# Design review: a minibinder for the strand edge of riboflavin synthase

An exposed valine sits in a loop beside an open β-strand edge on the target, riboflavin synthase from flowering plants (Mesangiospermae). An 85-residue minibinder is modelled against this patch. All structures and binding effects described here are computed, and none has been measured.

The target sequence, which may be a single domain of the protein: MGGHFVQGHVDSTGEIVSMVPEGDSLWVKVRAPKELMRFVVPKGFIAVDGTSLTVVSVDDEDSCFDFMMVEYTQRKVVIAMKKVGEKVNLEVDILGKYVERLIKGG

The starting binder: PYFRLIPESEAASVPEGYTKMGLGDGWVAVYKRAPNPEDEEDRYYIVRDRATGEITEMTAAEYEAYEATGADDYAVYLLSAEPLQ

Predicted starting complex, target first:
Amino acid sequence: MGGHFVQGHVDSTGEIVSMVPEGDSLWVKVRAPKELMRFVVPKGFIAVDGTSLTVVSVDDEDSCFDFMMVEYTQRKVVIAMKKVGEKVNLEVDILGKYVERLIKGG
Amino acid sequence: PYFRLIPESEAASVPEGYTKMGLGDGWVAVYKRAPNPEDEEDRYYIVRDRATGEITEMTAAEYEAYEATGADDYAVYLLSAEPLQ
């Protein structure tokens, strides 16, 4: 077996459901399809509109996750220019998918 | 009304069938999720003024007008909700 690293992401659409300033930082919560949430874990990575972000909290009941952007990041990313109610593209990192498969045997 | 405010300490007693959304500062909005979250008529915004703590429910049009005033020190939450009883 070749040791090829297979780059794959779940291509999905989420919706921004909250934006909460905290000092110079911004907390953003996104609602995602339930199917995608199985790949979203605290301290994991998810690409939101092409920016890889660290997941802080996951709410499986409401199918949401949040992340926090410090001021520096906010100046560099599309998400900071969007409003609550707008859609975002979501891509789950392939490493996360491999971990999920190993845990569930699936 | 489309949501009810409760203290976070009371969130565990919320009956099944309701959705909870934390609003910070120890408050939770309780609402009933609309069947089709993409229906514009069922989309409501909760805006929390961070200086006063005032919480206001807005339609999409009201939120757009609010943003146009240049307001910038607030938290905002979007609900897809149907009316409470």

That valine is target V84, and binder Y45, V76 and L78 gather around it. The backbones of V76 and L78, in binder strand 6, hydrogen-bond to target M19 and V17 respectively, while binder A75 and Y77 lie against target V20. Around this center, binder R33, E38, R43 and E67 form salt bridges with target D62, K87, E15 and K83, in that order.

Each design is made from and compared with the reference, meaning the best design so far. The starting binder is the first reference.

## The rim and its neighbors on strand 6

The first design combines K20Y in strand 2 with R43N in strand 4, and is predicted to weaken binding greatly. In the reference, binder K20 only grazes target D62, while R43 pairs with target E15. Asparagine is short and neutral, so losing that pair is a plausible cost, but the design cannot be placed reliably and the changes cannot be separated.

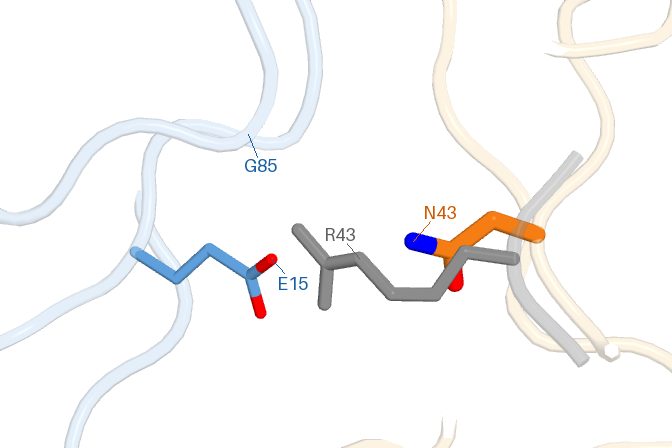
Binder change R43N near target E15 and G85, with the old side chain gray, the new one orange and target residues blue. In every panel, a dashed line is a polar contact in that particular model; the description keeps to bonds found in a majority of the models.

With R50K in a loop and L78Q in strand 6, predicted affinity decreases. Binder R50 rests on target P21 in the reference, and L78 lies against target V17 and V84. Glutamine would bring a polar amide to those valines, which probably suits them less than leucine does, though the new contacts are uncertain.

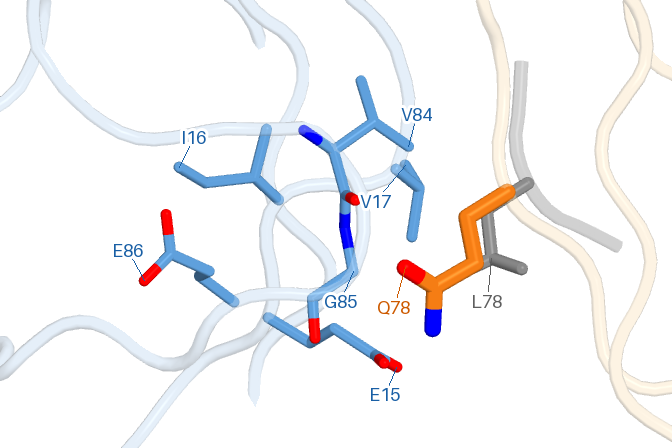
Binder change L78Q, overlaid on the reference pose, with target V17, V84 and their neighbors.

Pairing the loop change R33N with A75I is predicted to destabilize the complex severely. Asparagine gives up the charge that binder R33 offers target D62, and isoleucine may be too bulky where A75 meets target V20. No dependable binding arrangement emerges to show which matters more.

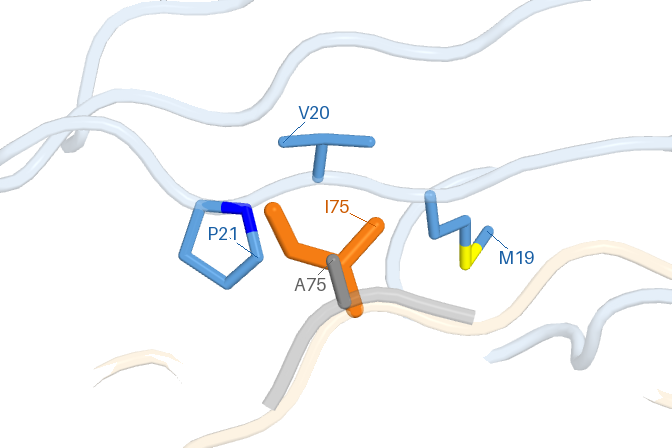
Binder change A75I, overlaid on the reference pose, beside target M19, V20 and P21.

R50M together with E67I in helix 2 is predicted to strengthen binding. Binder M50 only brushes target P21, where arginine packed. Binder I67 keeps the packing against target K83 but cannot form a salt bridge, and binder E64 now supplies one. The lysine may benefit from having a nonpolar partner for its hydrocarbon stem and an acid for its tip, although neither change is tested alone. This design becomes the reference.

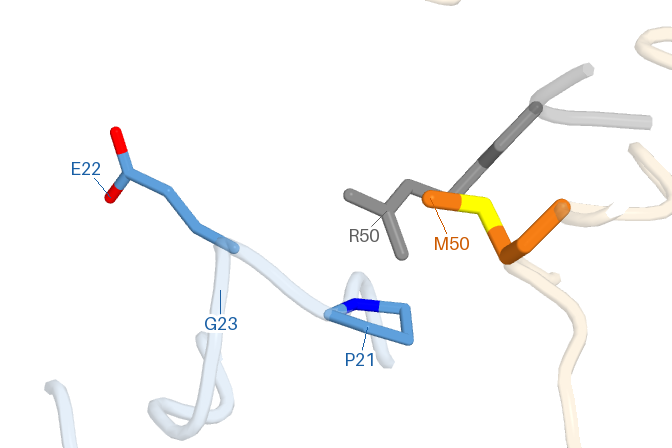
Binder change R50M beside target P21, E22 and G23.

## The paired strands

R33N with V76L is predicted to be very harmful. In the current reference, binder R33 pairs with target E61 as well as D62, and V76 combines its backbone bond to target M19 with packing on target V84. Leucine is longer and less inclined to form a strand than valine. Either that or the lost charge could explain why the design finds no clear position on the target.

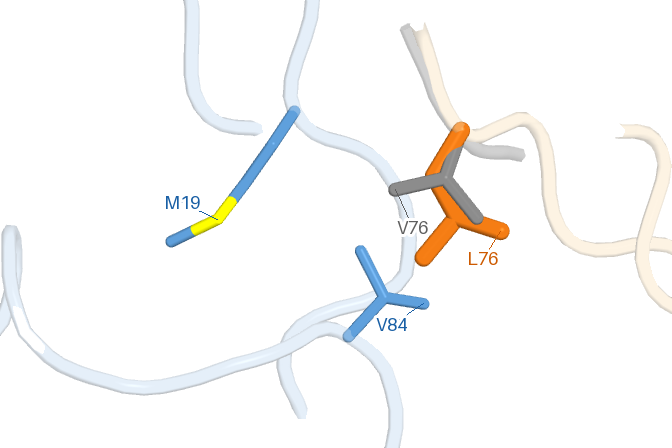
Binder change V76L, overlaid on the reference pose, with target M19 and V84.

Predicted affinity decreases sharply with A75T and Y77D. Both binder positions cover target V20 in the reference, and Y77 also lies over target S18. Aspartate replaces a broad ring with a small charged group that is costly to shield from water, while threonine adds bulk and polarity. A poorer cover for V20 is a reasonable inference, though the new arrangement is unresolved.

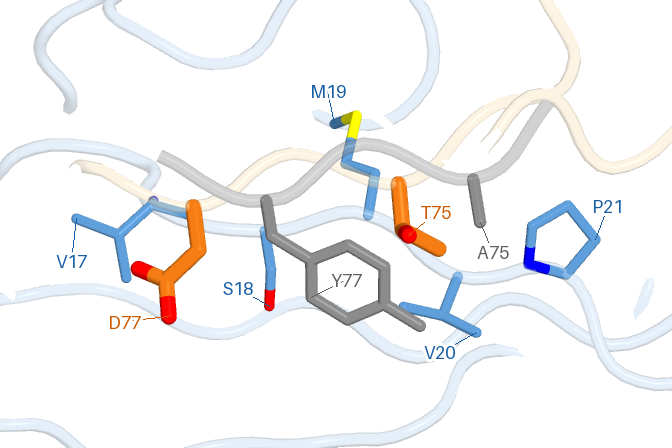
Binder changes Y77D and A75T, overlaid on the reference pose, along target V17 to P21.

The design carrying Y74V and V76E is predicted to weaken binding greatly. Binder Y74 has only glancing contact with target M19 and P21, whereas V76 is central to the strand pairing. Glutamate could in principle keep the backbone bond, but would put a charge against target V84. That makes it the likelier cause, with no trustworthy pose to confirm it.

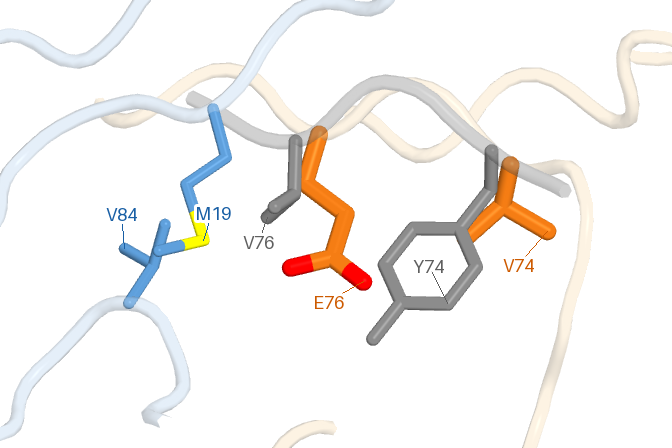
Binder changes V76E and Y74V, overlaid on the reference pose, with target M19 and V84.

Y31E in strand 3, combined with Y77K, is predicted to destabilize the complex strongly. Binder Y31 sits at the fringe of target D62, where glutamate could be repelled, and lysine at 77 removes the ring from target S18 and V20. The new contacts are unknown. Designs with either charge at 77 now fare badly, which suggests a need for the ring, though each carries a second change.

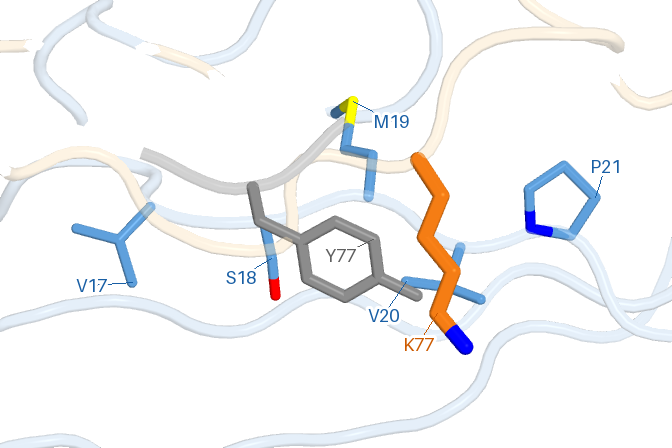
Binder change Y77K, overlaid on the reference pose, along target V17 to P21.

## The acidic loop and the valine patch

R33K and L78S together are predicted to be very harmful. Binder K33 keeps the salt bridge to target D62 but not the one to E61. Binder S78 keeps the backbone pairing with target V17 and adds a hydrogen bond to that residue's backbone, yet leucine's packing on target V17 and V84 is gone. The added bond apparently cannot make up for the combined losses.

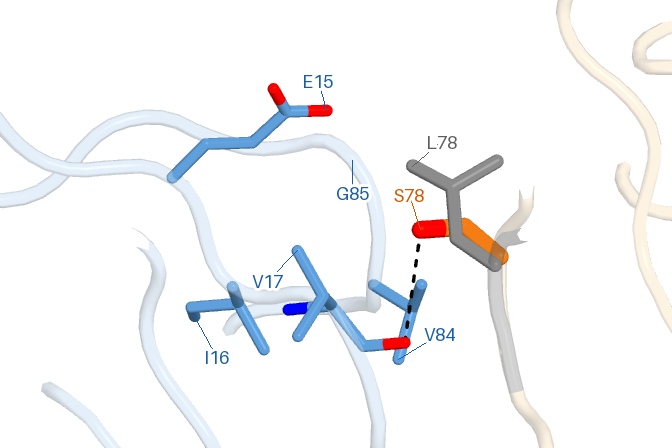
Binder change L78S among target E15, I16, V17, V84 and G85.

When R33H accompanies R48F in strand 4, predicted affinity decreases steeply. Histidine is shorter than arginine and mostly neutral, so it is probably a poor partner for target E61 and D62. Binder R48 only skims target V20 in the reference, and the modelled placement is too uncertain to say what phenylalanine does there.

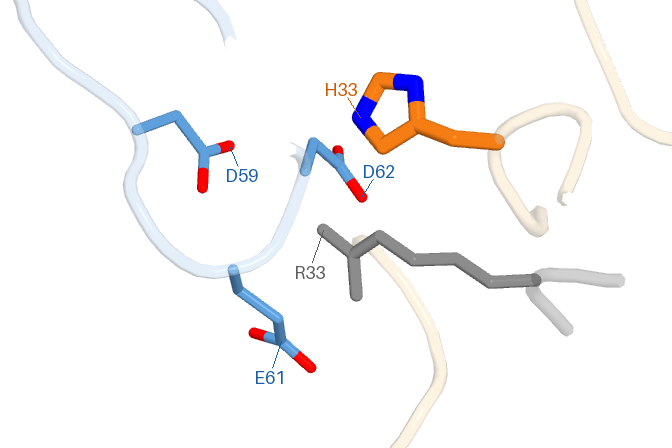
Binder change R33H, overlaid on the reference pose, facing target D59, E61 and D62.

Y45M in strand 4 with V76Y is predicted to weaken binding severely. Both original binder side chains press against target V84. The changes take a ring from one position and add one at the other, perhaps spoiling the fit around the valine, but they yield no reliable complex to inspect.

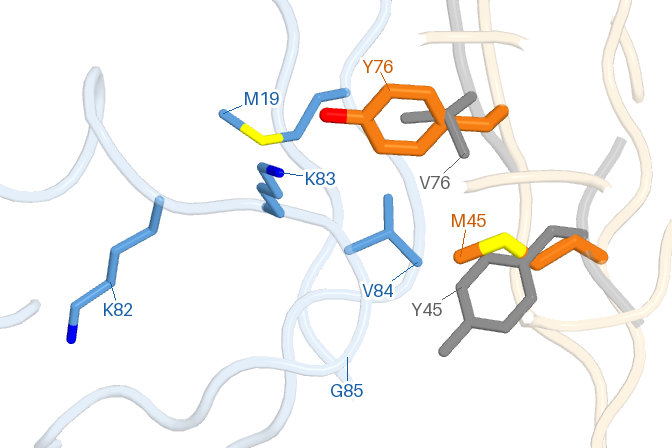
Binder changes V76Y and Y45M with target M19 and the loop from K82 to G85.

## The two faces of strand 6

Y2R and Y77W together are predicted to stabilize the complex. Binder position 2 lies in a loop and makes no lasting target contact as either residue. Binder W77 covers target S18 and V20 as tyrosine did, and its larger ring may cover them more fully, though an indirect contribution from R2 remains possible. Both changes pass into the new reference.

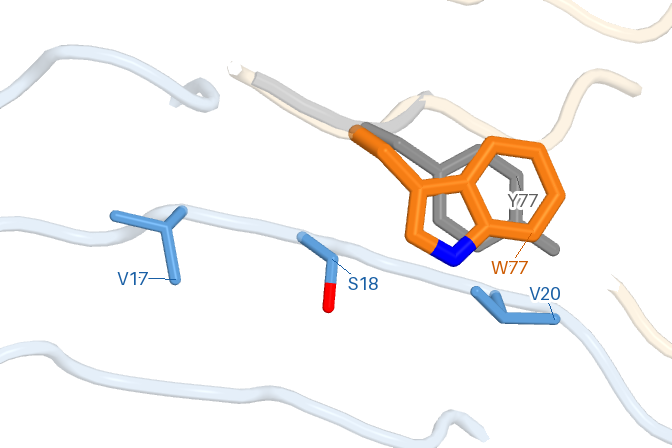
Binder change Y77W over target V17, S18 and V20.

Combining Y45M with the reversal W77Y is predicted to weaken binding. Binder Y77 still lies on target S18 and V20, but M45 scarcely reaches target V84, and binder E38 comes close to the like-charged target E15. The result fits a preference for a ring at 45, for the larger ring at 77, or for both.

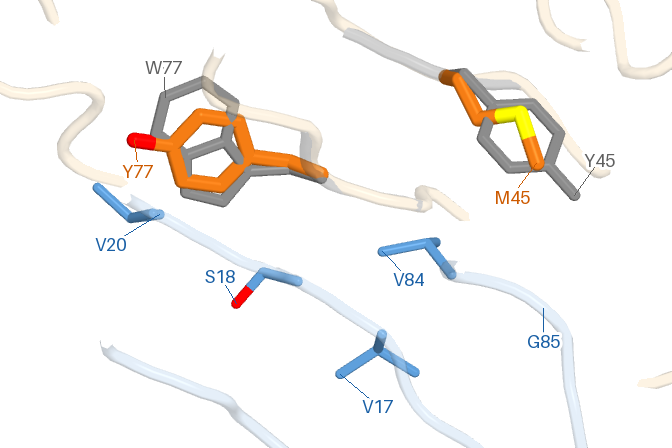
Binder changes W77Y and Y45M with target V17, S18, V20, V84 and G85.

For R33K with V76F, predicted affinity decreases greatly. Binder K33 again holds target D62 and loses E61. Binder F76 keeps the backbone bond and packs against target M19 and K83 in addition to V84, so wider contact does not guarantee a better prediction. The ring may crowd the paired strands, or lysine may be a poor substitute for arginine; the contacts do not settle it.

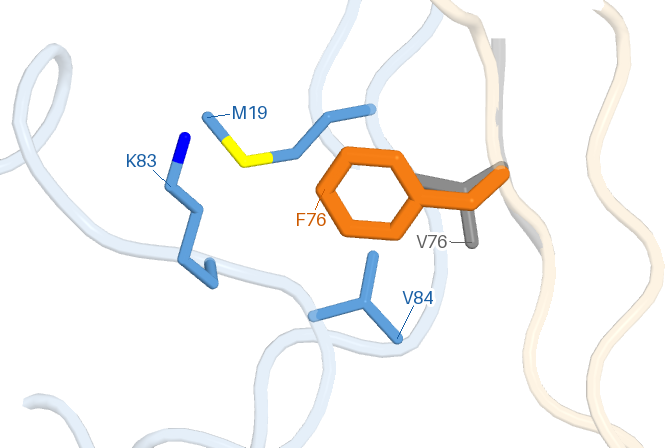
Binder change V76F against target M19, K83 and V84.

I67E with A75E is predicted to be very harmful. The first change restores the starting glutamate beside target K83, and the second places a charge where binder A75 meets nonpolar target V20. The design has no well-defined pose. Since the starting binder docks with E67 present, suspicion falls mainly on A75E.

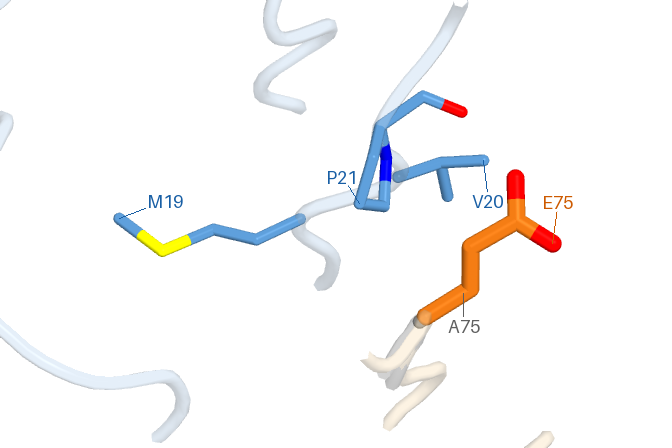
Binder change A75E, overlaid on the reference pose, beside target M19, V20 and P21.

## Around the target's V84 loop

The loop change E38P, made with L78V, is predicted to destabilize the complex greatly. In this reference binder E38 has only marginal contact with target R31 and K87, while L78 pairs with target V17 and packs on V17 and V84. The changed binder docks differently: V78 bonds to the backbone of target P21 and lies against target V20, E22 and W27, and P38 grazes target V56 and S57. A shorter side chain at 78 or a stiffened loop may disfavor the original alignment.

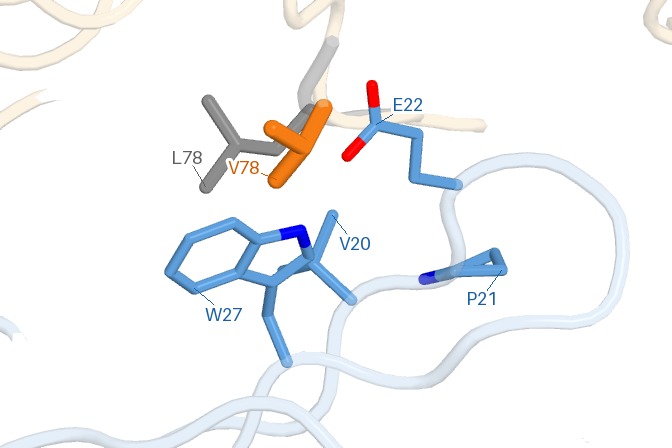
Binder change L78V, with the reference binder overlaid on the new pose, near target V20, P21, E22 and W27.

Y45F with L79I in strand 6 is predicted to be helpful. Binder F45 keeps the packing on target V84, position 79 has no persistent target contact before or after, and binder R33 loses its salt bridge to target E61. These contacts do not explain the gain. Removing the hydroxyl may suit the nonpolar patch, or isoleucine may steady the strand. Both changes are kept.

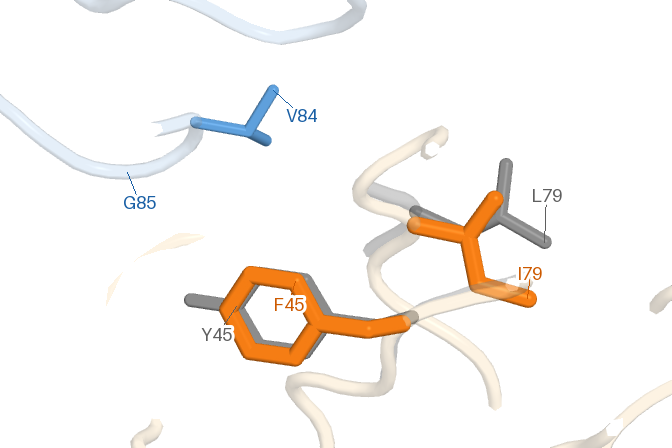
Binder changes Y45F and L79I with target V84 and G85.

## The interface as a whole

The best design overall carries Y2R, Y45F, R50M, E67I, Y77W and L79I. Its predicted affinity increases greatly over the start, and its interface is modelled with confidence.

Its sequence: PRFRLIPESEAASVPEGYTKMGLGDGWVAVYKRAPNPEDEEDRYFIVRDMATGEITEMTAAEYEAYIATGADDYAVWLISAEPLQ

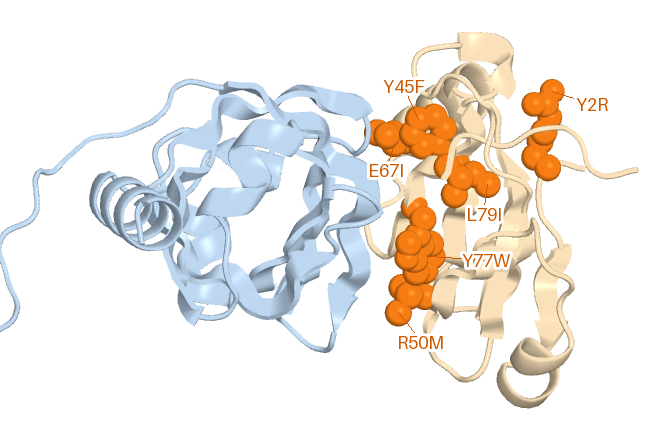
The whole final complex, with the target pale blue, the binder pale orange and side chains that differ from the start as orange spheres.

The predictions favor a binder strand that pairs with the backbone of target V17 and M19 and covers the nonpolar surface on either side. On one face, that means a small alanine at binder 75 and a large aromatic at 77, preferably tryptophan, over target V20 and S18. On the other, it means valine at binder 76 and a ring such as phenylalanine at 45 against target V84, with leucine at 78 on target V17.

At the rim, they favor keeping binder R33 for target D62 and binder R43 for target E15, even though R43 also lies near the like-charged target R31. Target K83 is well served by a nonpolar residue at binder 67 and an acid at 64.

Because every design carries paired changes, these preferences are inferences. On that footing, the predictions argue against charged or small polar side chains at binder 75 through 78, extra bulk at 75 or 76, a shorter side chain at 78, methionine at 45, and replacing the arginines at 33 and 43.